# Designing a minibinder against a fructose-specific PTS IIA component

The problem at this site is to cover exposed nonpolar side chains while accommodating the charged and hydrogen-bonding groups among them. Leucines, isoleucines and methionines lie beside arginines, histidines and aspartates, across a surface made largely of helices and loops. The target is the D-fructose-specific IIA component (F1P-forming, Frc family) of a Lachnospiraceae phosphotransferase system (PTS), possibly one domain of the full protein.

None of these binders has been made or assayed, so every structure and binding effect is a prediction.

Target sequence: MQNIEALMTKDLILFDLKCLDREDCIRQMAGALLENGRITALEPYVESVMERERLGVTGIGMQVAIPHGKSSAVRTPSLVFARCDAGVDFRAMDGSLANLIFLIAVPSEAGDLHLRMLSQLARSLMHDGFRDKLLHAGTEEEVLDLLKGEG

Starting binder, 76 residues: DEEEEEDEEEEEEREFYKALLRELFRIAIKRAAKRNGEEAEAYKEVFKEVFEEVEGANAKQIKFLYRVFRLLYFPQ

The two are predicted to dock like this:
């Protein structure tokens, strides 16, 4: 993934996420964005993501979900990765729970950045081996290296 | 026999999702062009990259690609 260092730091990689439902999952991931100065306000950002969730499903299947939201609260385009062993219901059509969750945060006027982020993620995550490596990654560095290695 | 039917079903599903993905990008490129040409070029570049991957991908992988790219422009 090109320029992964601009999009994701180790502090935006959350192992062992425990959450009540998909809104709680999104809120915890957005909390990491706030703590790291990537968004200016938690509630407006979470509202934008939840509004998108109400319009349609962001659970992809194959244990993956990609919640996202464009918001004026986003200072720096960012990607958050969370792993949740118990799984979160993102309403995927294959019935799978999401164990690998990627939250995409882009400013309201992001141009083609959202498209490029989705393209790079999709081309990696479509591979069984890549998803398996993420499920078993032991360090944040491993996750960053995996995401970088598709470049 | 059963093996031959499974191969035909796989090929049909693969072609089905390829067609869906191609149509998705055709619409996205057209819409982007109405907004500005730089955005349309970005979609064309992504389309080329994605379809290079599609060449060696099975039906499951192409379905995955379609589901992700559908998020951009066609919420449920």
């Amino acid at each position: 993934m090109q320029n992964i260092e601009a999009l994701m730091t180790k502090d935006l990689i959350l192992f062992d996420l425990k959450c009540l439902d998909r809104e709680d999952c999104i809120r915890q991931m957005a909390g990491a964005l706030l703590e790291n100065g990537r968004i200016t306000a938690l509630e407006p950002y979470v509202e934008s993501v939840m509004e998108r969730e109400r319009l349609g499903v962001t659970g992809i299947g194959m244990q993956v979900a990609i919640p996202h939201g464009k918001s004026s609260a986003v200072r720096t385009p960012s990607l958050v990765f969370a792993r949740c062993d118990a799984g979160v219901d993102f309403r995927a059509m294959d019935g799978s729970l999401a164990n690998l969750i990627f939250l995409i945060a882009v400013p309201s006027e992001a141009g083609d950045l959202h498209l490029r982020m989705l393209s790079q993620l999709a081309r990696s995550l479509m591979h069984d081996g890549f998803r398996d490596k993420l499920l078993h990654a032991g360090t944040e560095e491993e996750v960053l290296d995996l995401l970088k290695g598709e470049g | 026999d059963e093996e031959e039917e499974e191969d035909e079903e796989e090929e049909e599903e693969r072609e089905f999702y390829k067609a869906l993905l191609r149509e998705l990008f055709r619409i996205a490129i057209k819409r982007a062009a109405k907004r500005n040409g730089e955005e349309a070029e970005a979609y064309k570049e992504v389309f080329k990259e994605v379809f290079e991957e599609v060449e060696g991908a099975n039906a499951k992988q192409i379905k995955f690609l379609y589901r992700v790219f559908r998020l951009l422009y066609f919420p449920q």

The binder meets the target mainly through helices 2 and 3. Each step makes two substitutions in the reference, meaning the best design so far, and compares the variant with it.

## 1. V68→A and L72→E

With V68→A and L72→E, the binder is predicted to bind about as tightly as the starting design, which remains the reference.

Both positions lie in helix 3. Binder V68 touches target I60, I66, L118 and A122, whereas alanine reaches only I60. Binder L72 rests against target H114, L115 and L118. Glutamate gives up L115 but hydrogen-bonds to target H68 and H114, so polar gains may be offsetting lost nonpolar contact.

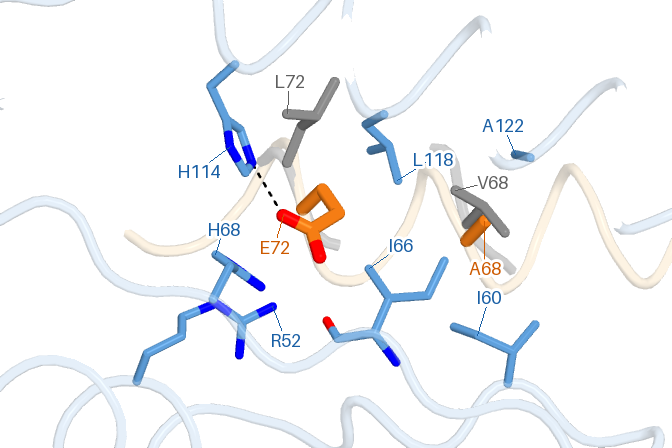
L72→E and V68→A near target I60, H68, H114 and L118, with old side chains gray, new ones orange and target residues blue. The close-ups each come from a single predicted structure, whose polar contacts are dashed; the text follows the consensus of the predictions, so the two can differ.

## 2. E49→V and Q76→E

E49→V with Q76→E versus the reference: roughly a tie in predicted binding, and neither is kept.

Binder E49, in helix 2, forms a salt bridge with target R123. Valine still lies against that arginine, which suggests that nonpolar contact can stand in for the charge pair. The binder's terminal Q76 only grazes target L55, G56 and V57, and glutamate there makes no lasting contact.

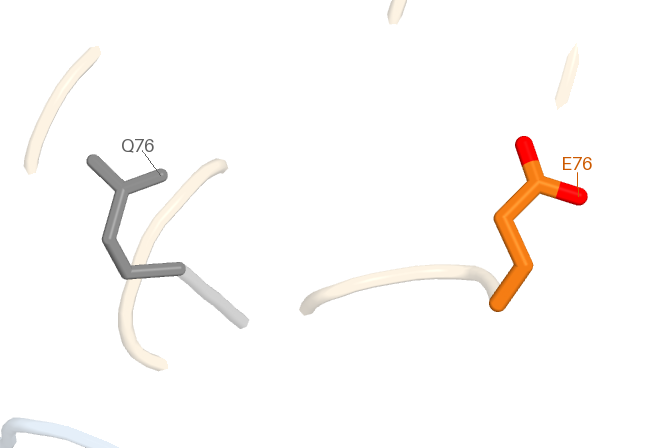
Q76→E, with the old binder laid onto the new pose and no target residue close enough to draw.

## 3. Q61→F and L71→E

For the Q61→F, L71→E variant, the predicted strength of binding shrinks sharply, and the reference stands.

The variant cannot be placed reliably on the target, so only the old contacts are informative. In helix 3, binder Q61 touches target M126. Binder L71 sits against target T58, I60 and H68, and its backbone hydrogen-bonds to target R52. A carboxylate beside I60 could be costly, as could a bulky ring at binder position 61.

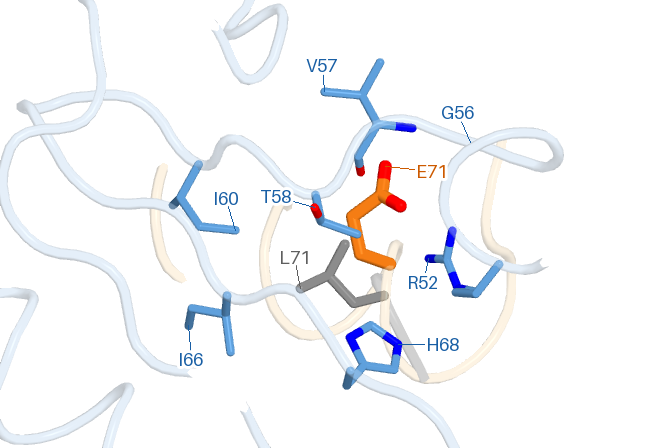
L71→E, with the variant laid onto the earlier design's pose, near target R52, T58, I60 and H68.

## 4. K60→R and F69→Y

Status of K60→R with F69→Y: predicted affinity diminished, and both are dropped.

At binder position 60 in helix 3, arginine repeats what lysine does, touching target M62 and pairing with D128 while close to the like charge of R131. Binder F69, in the same helix, contacts target L115, S119 and A122. Tyrosine adds hydrogen bonds to S119 but leaves L115, and binder V68 loses target L118. The new bonds may not repay the lost nonpolar contact, though neither substitution is isolated.

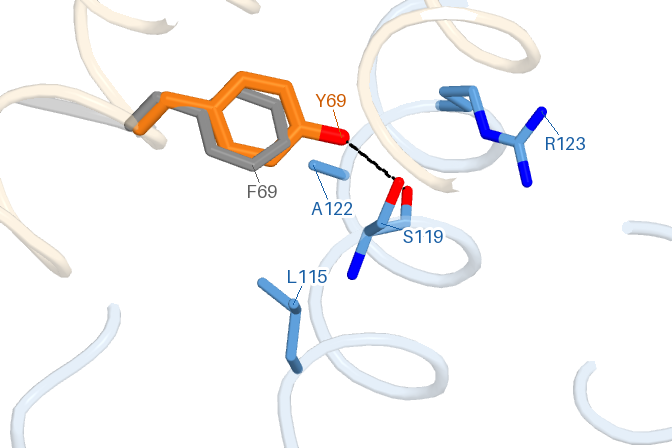
F69→Y beside target L115, S119, A122 and R123.

## 5. Q61→L and R67→I

In this binder, Q61→L and R67→I greatly reduce predicted binding and are discarded.

No dependable bound arrangement emerges. The substitutions replace binder Q61, beside target M126, and binder R67, a helix 3 residue that touches target I60 and hydrogen-bonds to its backbone. An isoleucine side chain cannot make that bond. As in step 3, a nonpolar residue at position 61 accompanies a large loss, although its partner could be responsible.

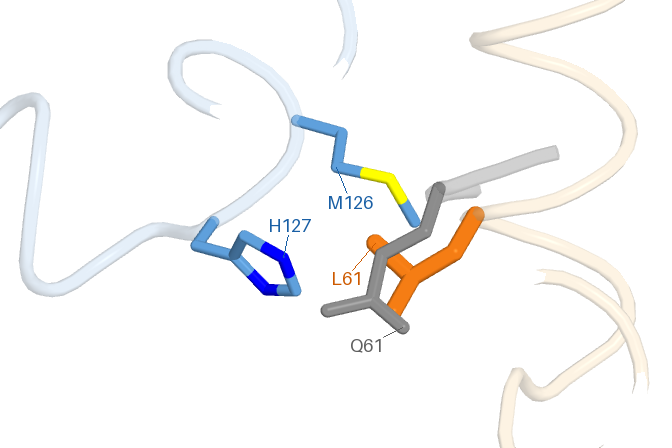
Q61→L beside target M126 and H127.

## 6. Y43→M and F64→I

With Y43→M and F64→I, the binder is predicted to bind far less tightly, so the reference is unchanged.

Methionine at binder position 43, in helix 2, preserves the tyrosine's contact with target L115. The larger change is in helix 3, where binder F64 spans a nonpolar patch of target I60, M62, V64, L125 and M126. Isoleucine keeps only M62 and M126. The shorter, branched side chain probably leaves this patch underfilled.

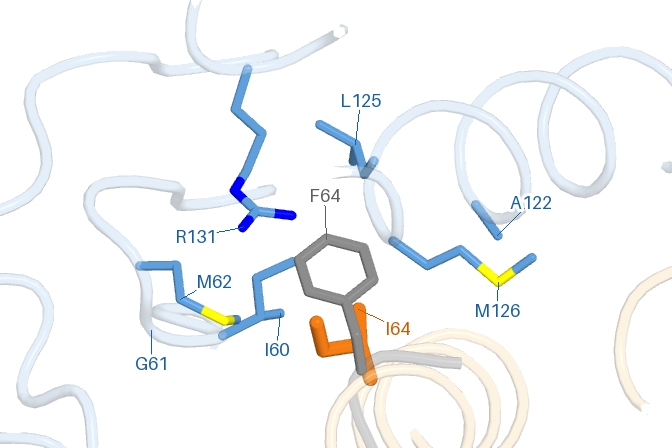
F64→I among target I60, M62, L125 and M126.

## 7. F64→W and F69→V

F64→W with F69→V versus the reference: a large predicted advantage to the reference, which stays.

Tryptophan at binder position 64 covers most of the same patch, trades target V64 for A122, and hydrogen-bonds to the backbone of target I60. However, binder K60 loses its salt bridge to target D128, and valine at binder position 69 has no steady hold on the target. The larger ring may disturb its neighbors while the smaller side chain uncovers surface.

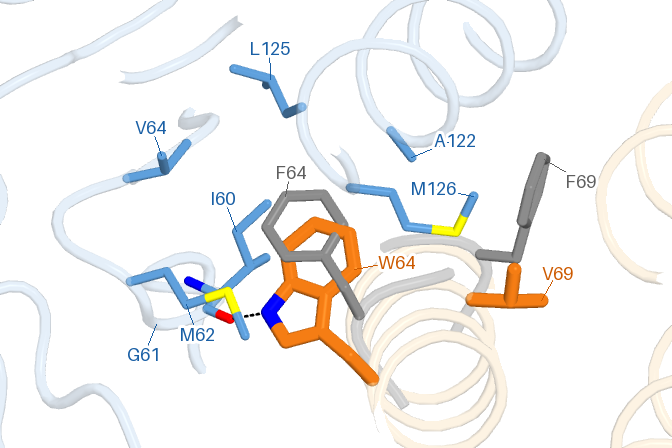
F64→W and F69→V, with target I60, M62, V64, A122, L125 and M126.

## 8. F64→W and P75→W

For the F64→W, P75→W variant, modelled binding strength falls steeply, and neither substitution is kept.

Binder P75, in the terminal loop, touches target L55. Tryptophan there instead reaches target H68, G69, K70, I104 and V106. Binder W64 again exchanges target V64 for A122, and the salt bridge from binder K60 to target D128 again disappears. The same loss with different partners suggests that tryptophan fits position 64 poorly, despite its extensive contact.

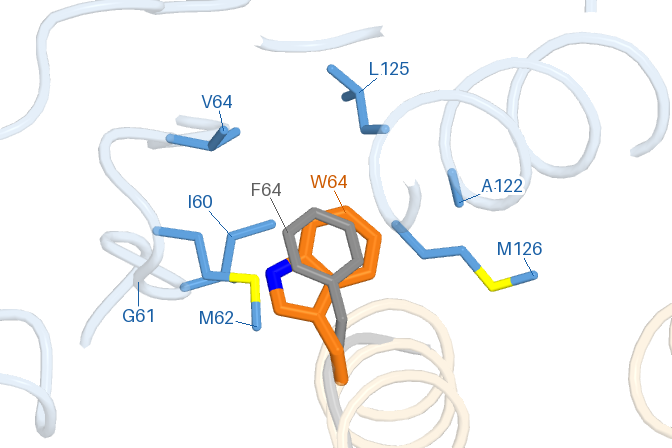
F64→W among target I60, M62, V64, A122, L125 and M126.

## 9. V46→I and L72→D

Status of V46→I with L72→D: predicted affinity improved, and this variant becomes the reference.

In helix 2, binder I46 keeps the valine's contact with target L115 and extends to R116. Binder F47 now touches L115 as well. At binder position 72, aspartate gives up the leucine's nonpolar contacts for a salt bridge with target R52 and hydrogen bonds to target H68 and H114.

A carboxylate plausibly suits this cluster of arginine and histidines, as step 1 also hints. Here binder V68 is intact and helix 2 covers more surface, so the gain belongs to the pair.

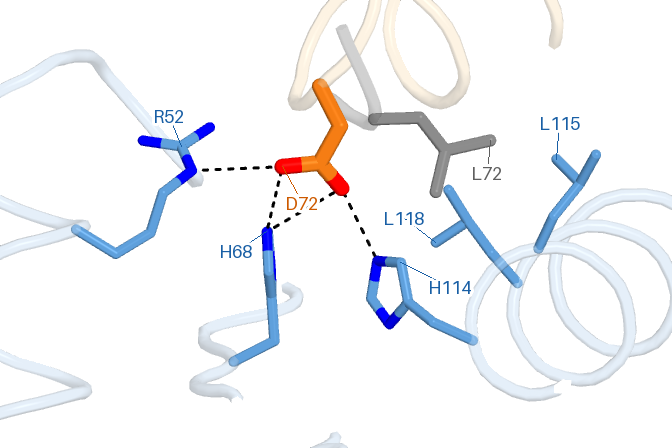
L72→D near target R52, H68, H114, L115 and L118.

## 10. E39→Q and E49→Y

In this binder, E39→Q and E49→Y reduce predicted binding and are not carried forward.

Binder position 39, in helix 2, only brushes target G111 with either side chain. Binder Y49 replaces the salt bridge to target R123 with hydrogen bonds and close contact to that residue. Losing the charge pair is an incomplete explanation, because valine is tolerated in step 2. The contacts leave the decline unexplained.

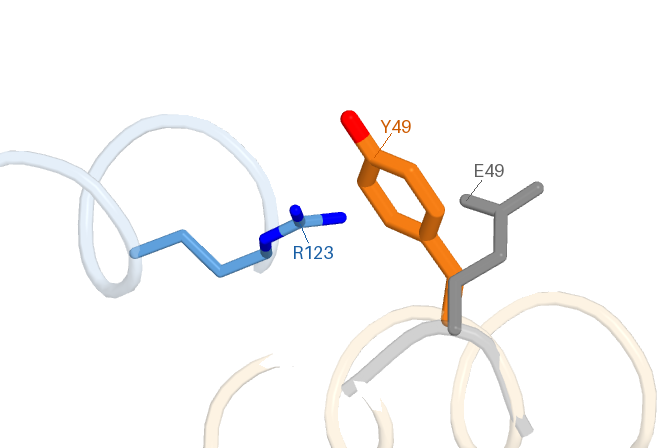
E49→Y beside target R123.

## 11. E39→L and F69→Y

With E39→L and F69→Y, the binder is expected to bind about as tightly as before, and the reference holds.

Binder L39 settles against target G111 and D112, where glutamate makes little contact. Binder Y69 hydrogen-bonds to target S119 and, unlike in step 4, keeps L115. Tyrosine therefore seems acceptable in this setting, with no evident benefit from its hydroxyl.

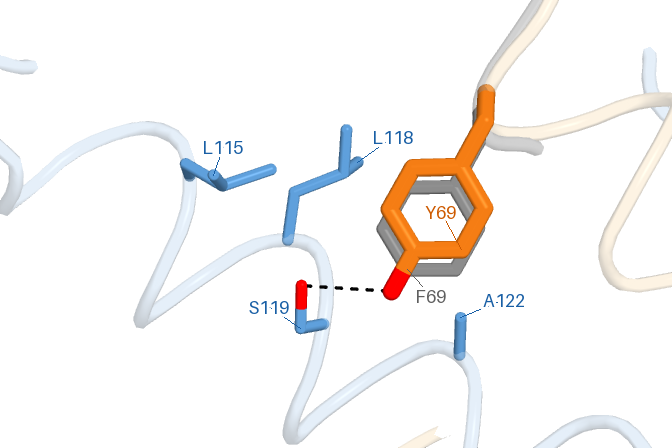
F69→Y near target L115, L118, S119 and A122.

## 12. E49→R and F64→V

E49→R with F64→V versus the reference: predicted advantage to the reference, so both are dropped.

Binder R49 puts a positive charge near target R123, in place of a salt bridge. Binder V64 retains target M62, L125 and M126 but misses target I60 and V64. Binder D72 also loses its bonds to target R52 and H68. Both repulsion and an underfilled patch could contribute.

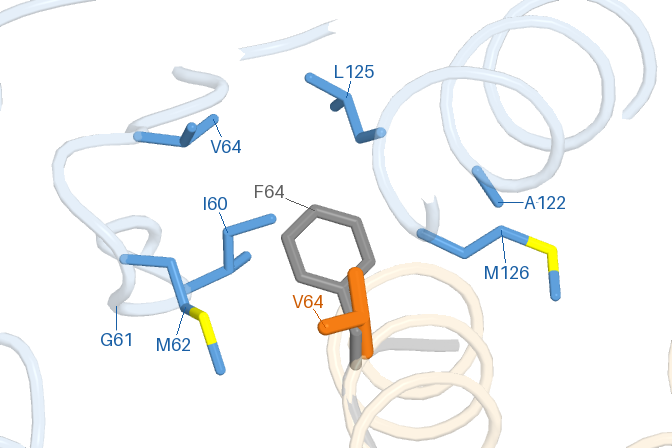
F64→V among target I60, M62, V64, L125 and M126.

## 13. Q61→E and Y73→L

For the Q61→E, Y73→L variant, the predicted strength of binding grows, making it the new reference.

In the outgoing reference, binder Q61 touches target M126 and hydrogen-bonds to H127. Glutamate does both too, and its charge may suit the histidine. At binder position 73 in helix 3, leucine hardly reaches target L115, which tyrosine contacts directly.

Elsewhere, binder L65 gains contact with target R123 and binder F69 with target L118, while binder V68 loses target I66. These mixed shifts do not clearly account for the gain or assign it to either substitution.

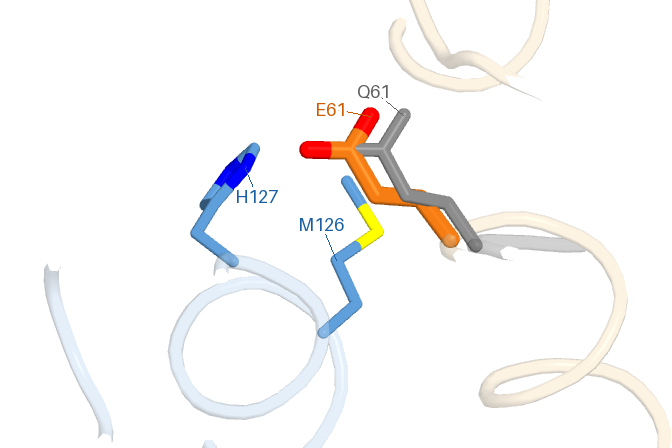
Q61→E beside target M126 and H127.

## 14. E49→Y and R67→K

Status of E49→Y with R67→K: predicted affinity roughly retained, with no change of reference.

Binder Y49 lies along target S119, Q120 and R123, while binder E52 picks up a salt bridge to R123. That replacement, not seen in step 10, may help here. Binder R67 pairs with target D94 in the current reference, but lysine only skims D94 and I60, so this salt bridge seems dispensable in this variant.

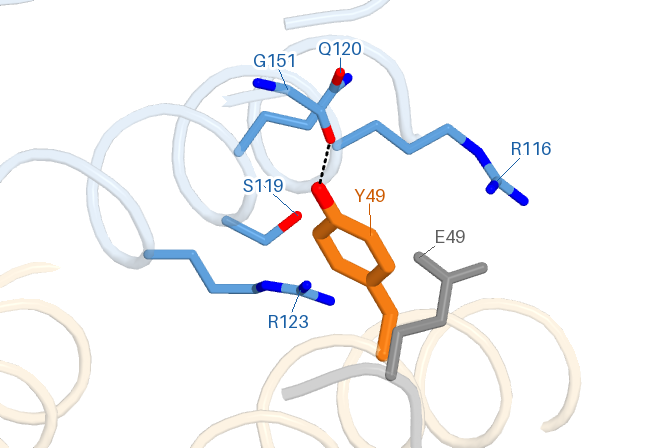
E49→Y near target R116, S119, Q120 and R123.

## 15. E61→K and F64→L

In this binder, E61→K and F64→L sharply reduce predicted binding, and neither is adopted.

The variant's position on the target is too uncertain for its contacts to be read. Lysine reverses the binder's charge beside target H127, and leucine removes the ring that spans the patch from target I60 to M126. Either could be damaging.

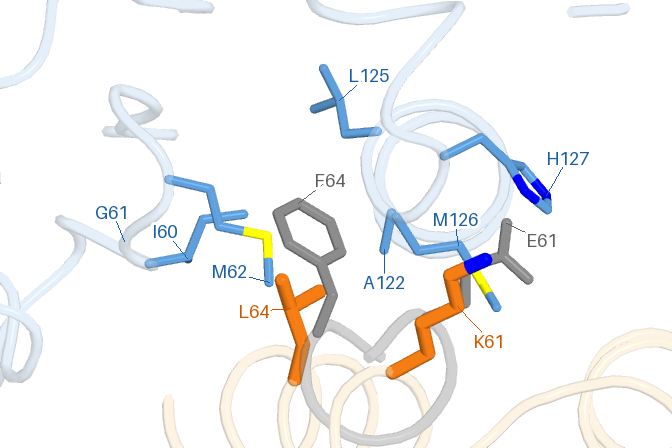
F64→L and E61→K near target I60, M62, L125, M126 and H127.

## 16. F69→T and D72→F

With F69→T and D72→F, the binder is predicted to bind less tightly, and the reference stays.

Binder T69 makes no lasting contact where phenylalanine covers target L115, L118 and S119, echoing valine in step 7. Binder F72 touches target H68, H114 and L118 but cannot reproduce the aspartate's hydrogen bonds to the histidines. The pair appears to sacrifice both nonpolar coverage and polar complementarity.

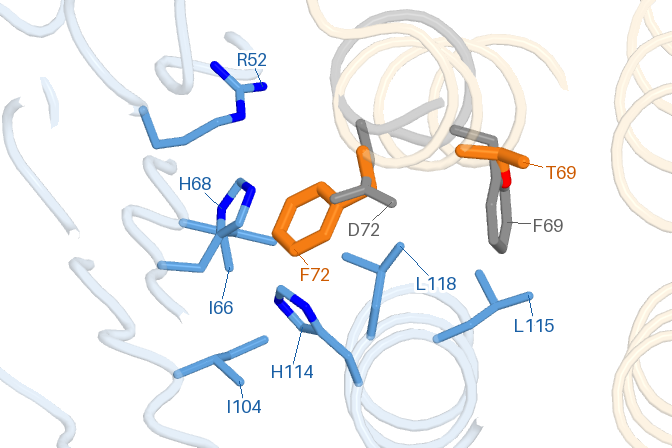
D72→F and F69→T near target R52, H68, H114, L115 and L118.

## The resulting design

The best design overall comes from step 13 and carries V46→I, Q61→E, L72→D and Y73→L. It is predicted to bind better than the starting binder, with a confidently modelled interface.

Final sequence: DEEEEEDEEEEEEREFYKALLRELFRIAIKRAAKRNGEEAEAYKEIFKEVFEEVEGANAKEIKFLYRVFRLDLFPQ

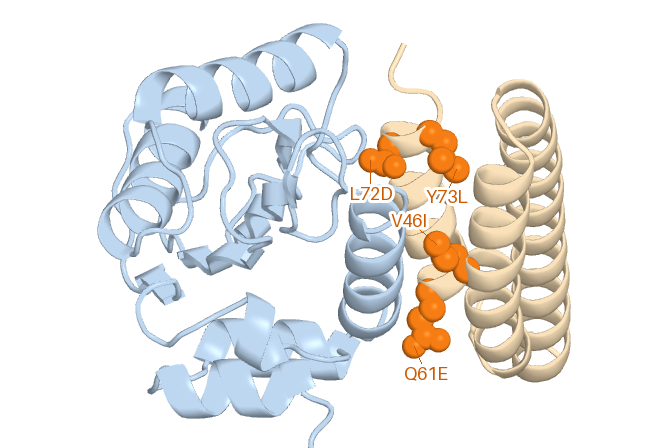
The final complex, with the target pale blue, the binder pale orange and side chains that differ from the start shown as orange spheres.

## What the target wants

Because substitutions come in pairs, these preferences are inferences. The predictions most consistently favor phenylalanine at binder position 64, against target I60, M62, V64, L125 and M126. Every variant with isoleucine, valine, leucine or tryptophan there has lower predicted affinity. They also favor an aromatic ring at binder position 69, near target L115 and S119. Binder I46, L65, V68 and L71 complete the nonpolar face.

Around that face, the predictions favor aspartate at binder position 72, bonded to target H68 and H114, and glutamate or glutamine at position 61, beside target H127. The aspartate's salt bridge to target R52 does not persist in the final model. Binder K60 pairs with target D128, and binder E49 and E53 with target R123, although position 49 sometimes accepts a neutral residue.

The predictions argue against small side chains at binder position 69, nonpolar or positive ones at 61, and replacing the ring at 64. More tentatively, they disfavor a positive charge at 49, a carboxylate at 71 and an aromatic ring at 72.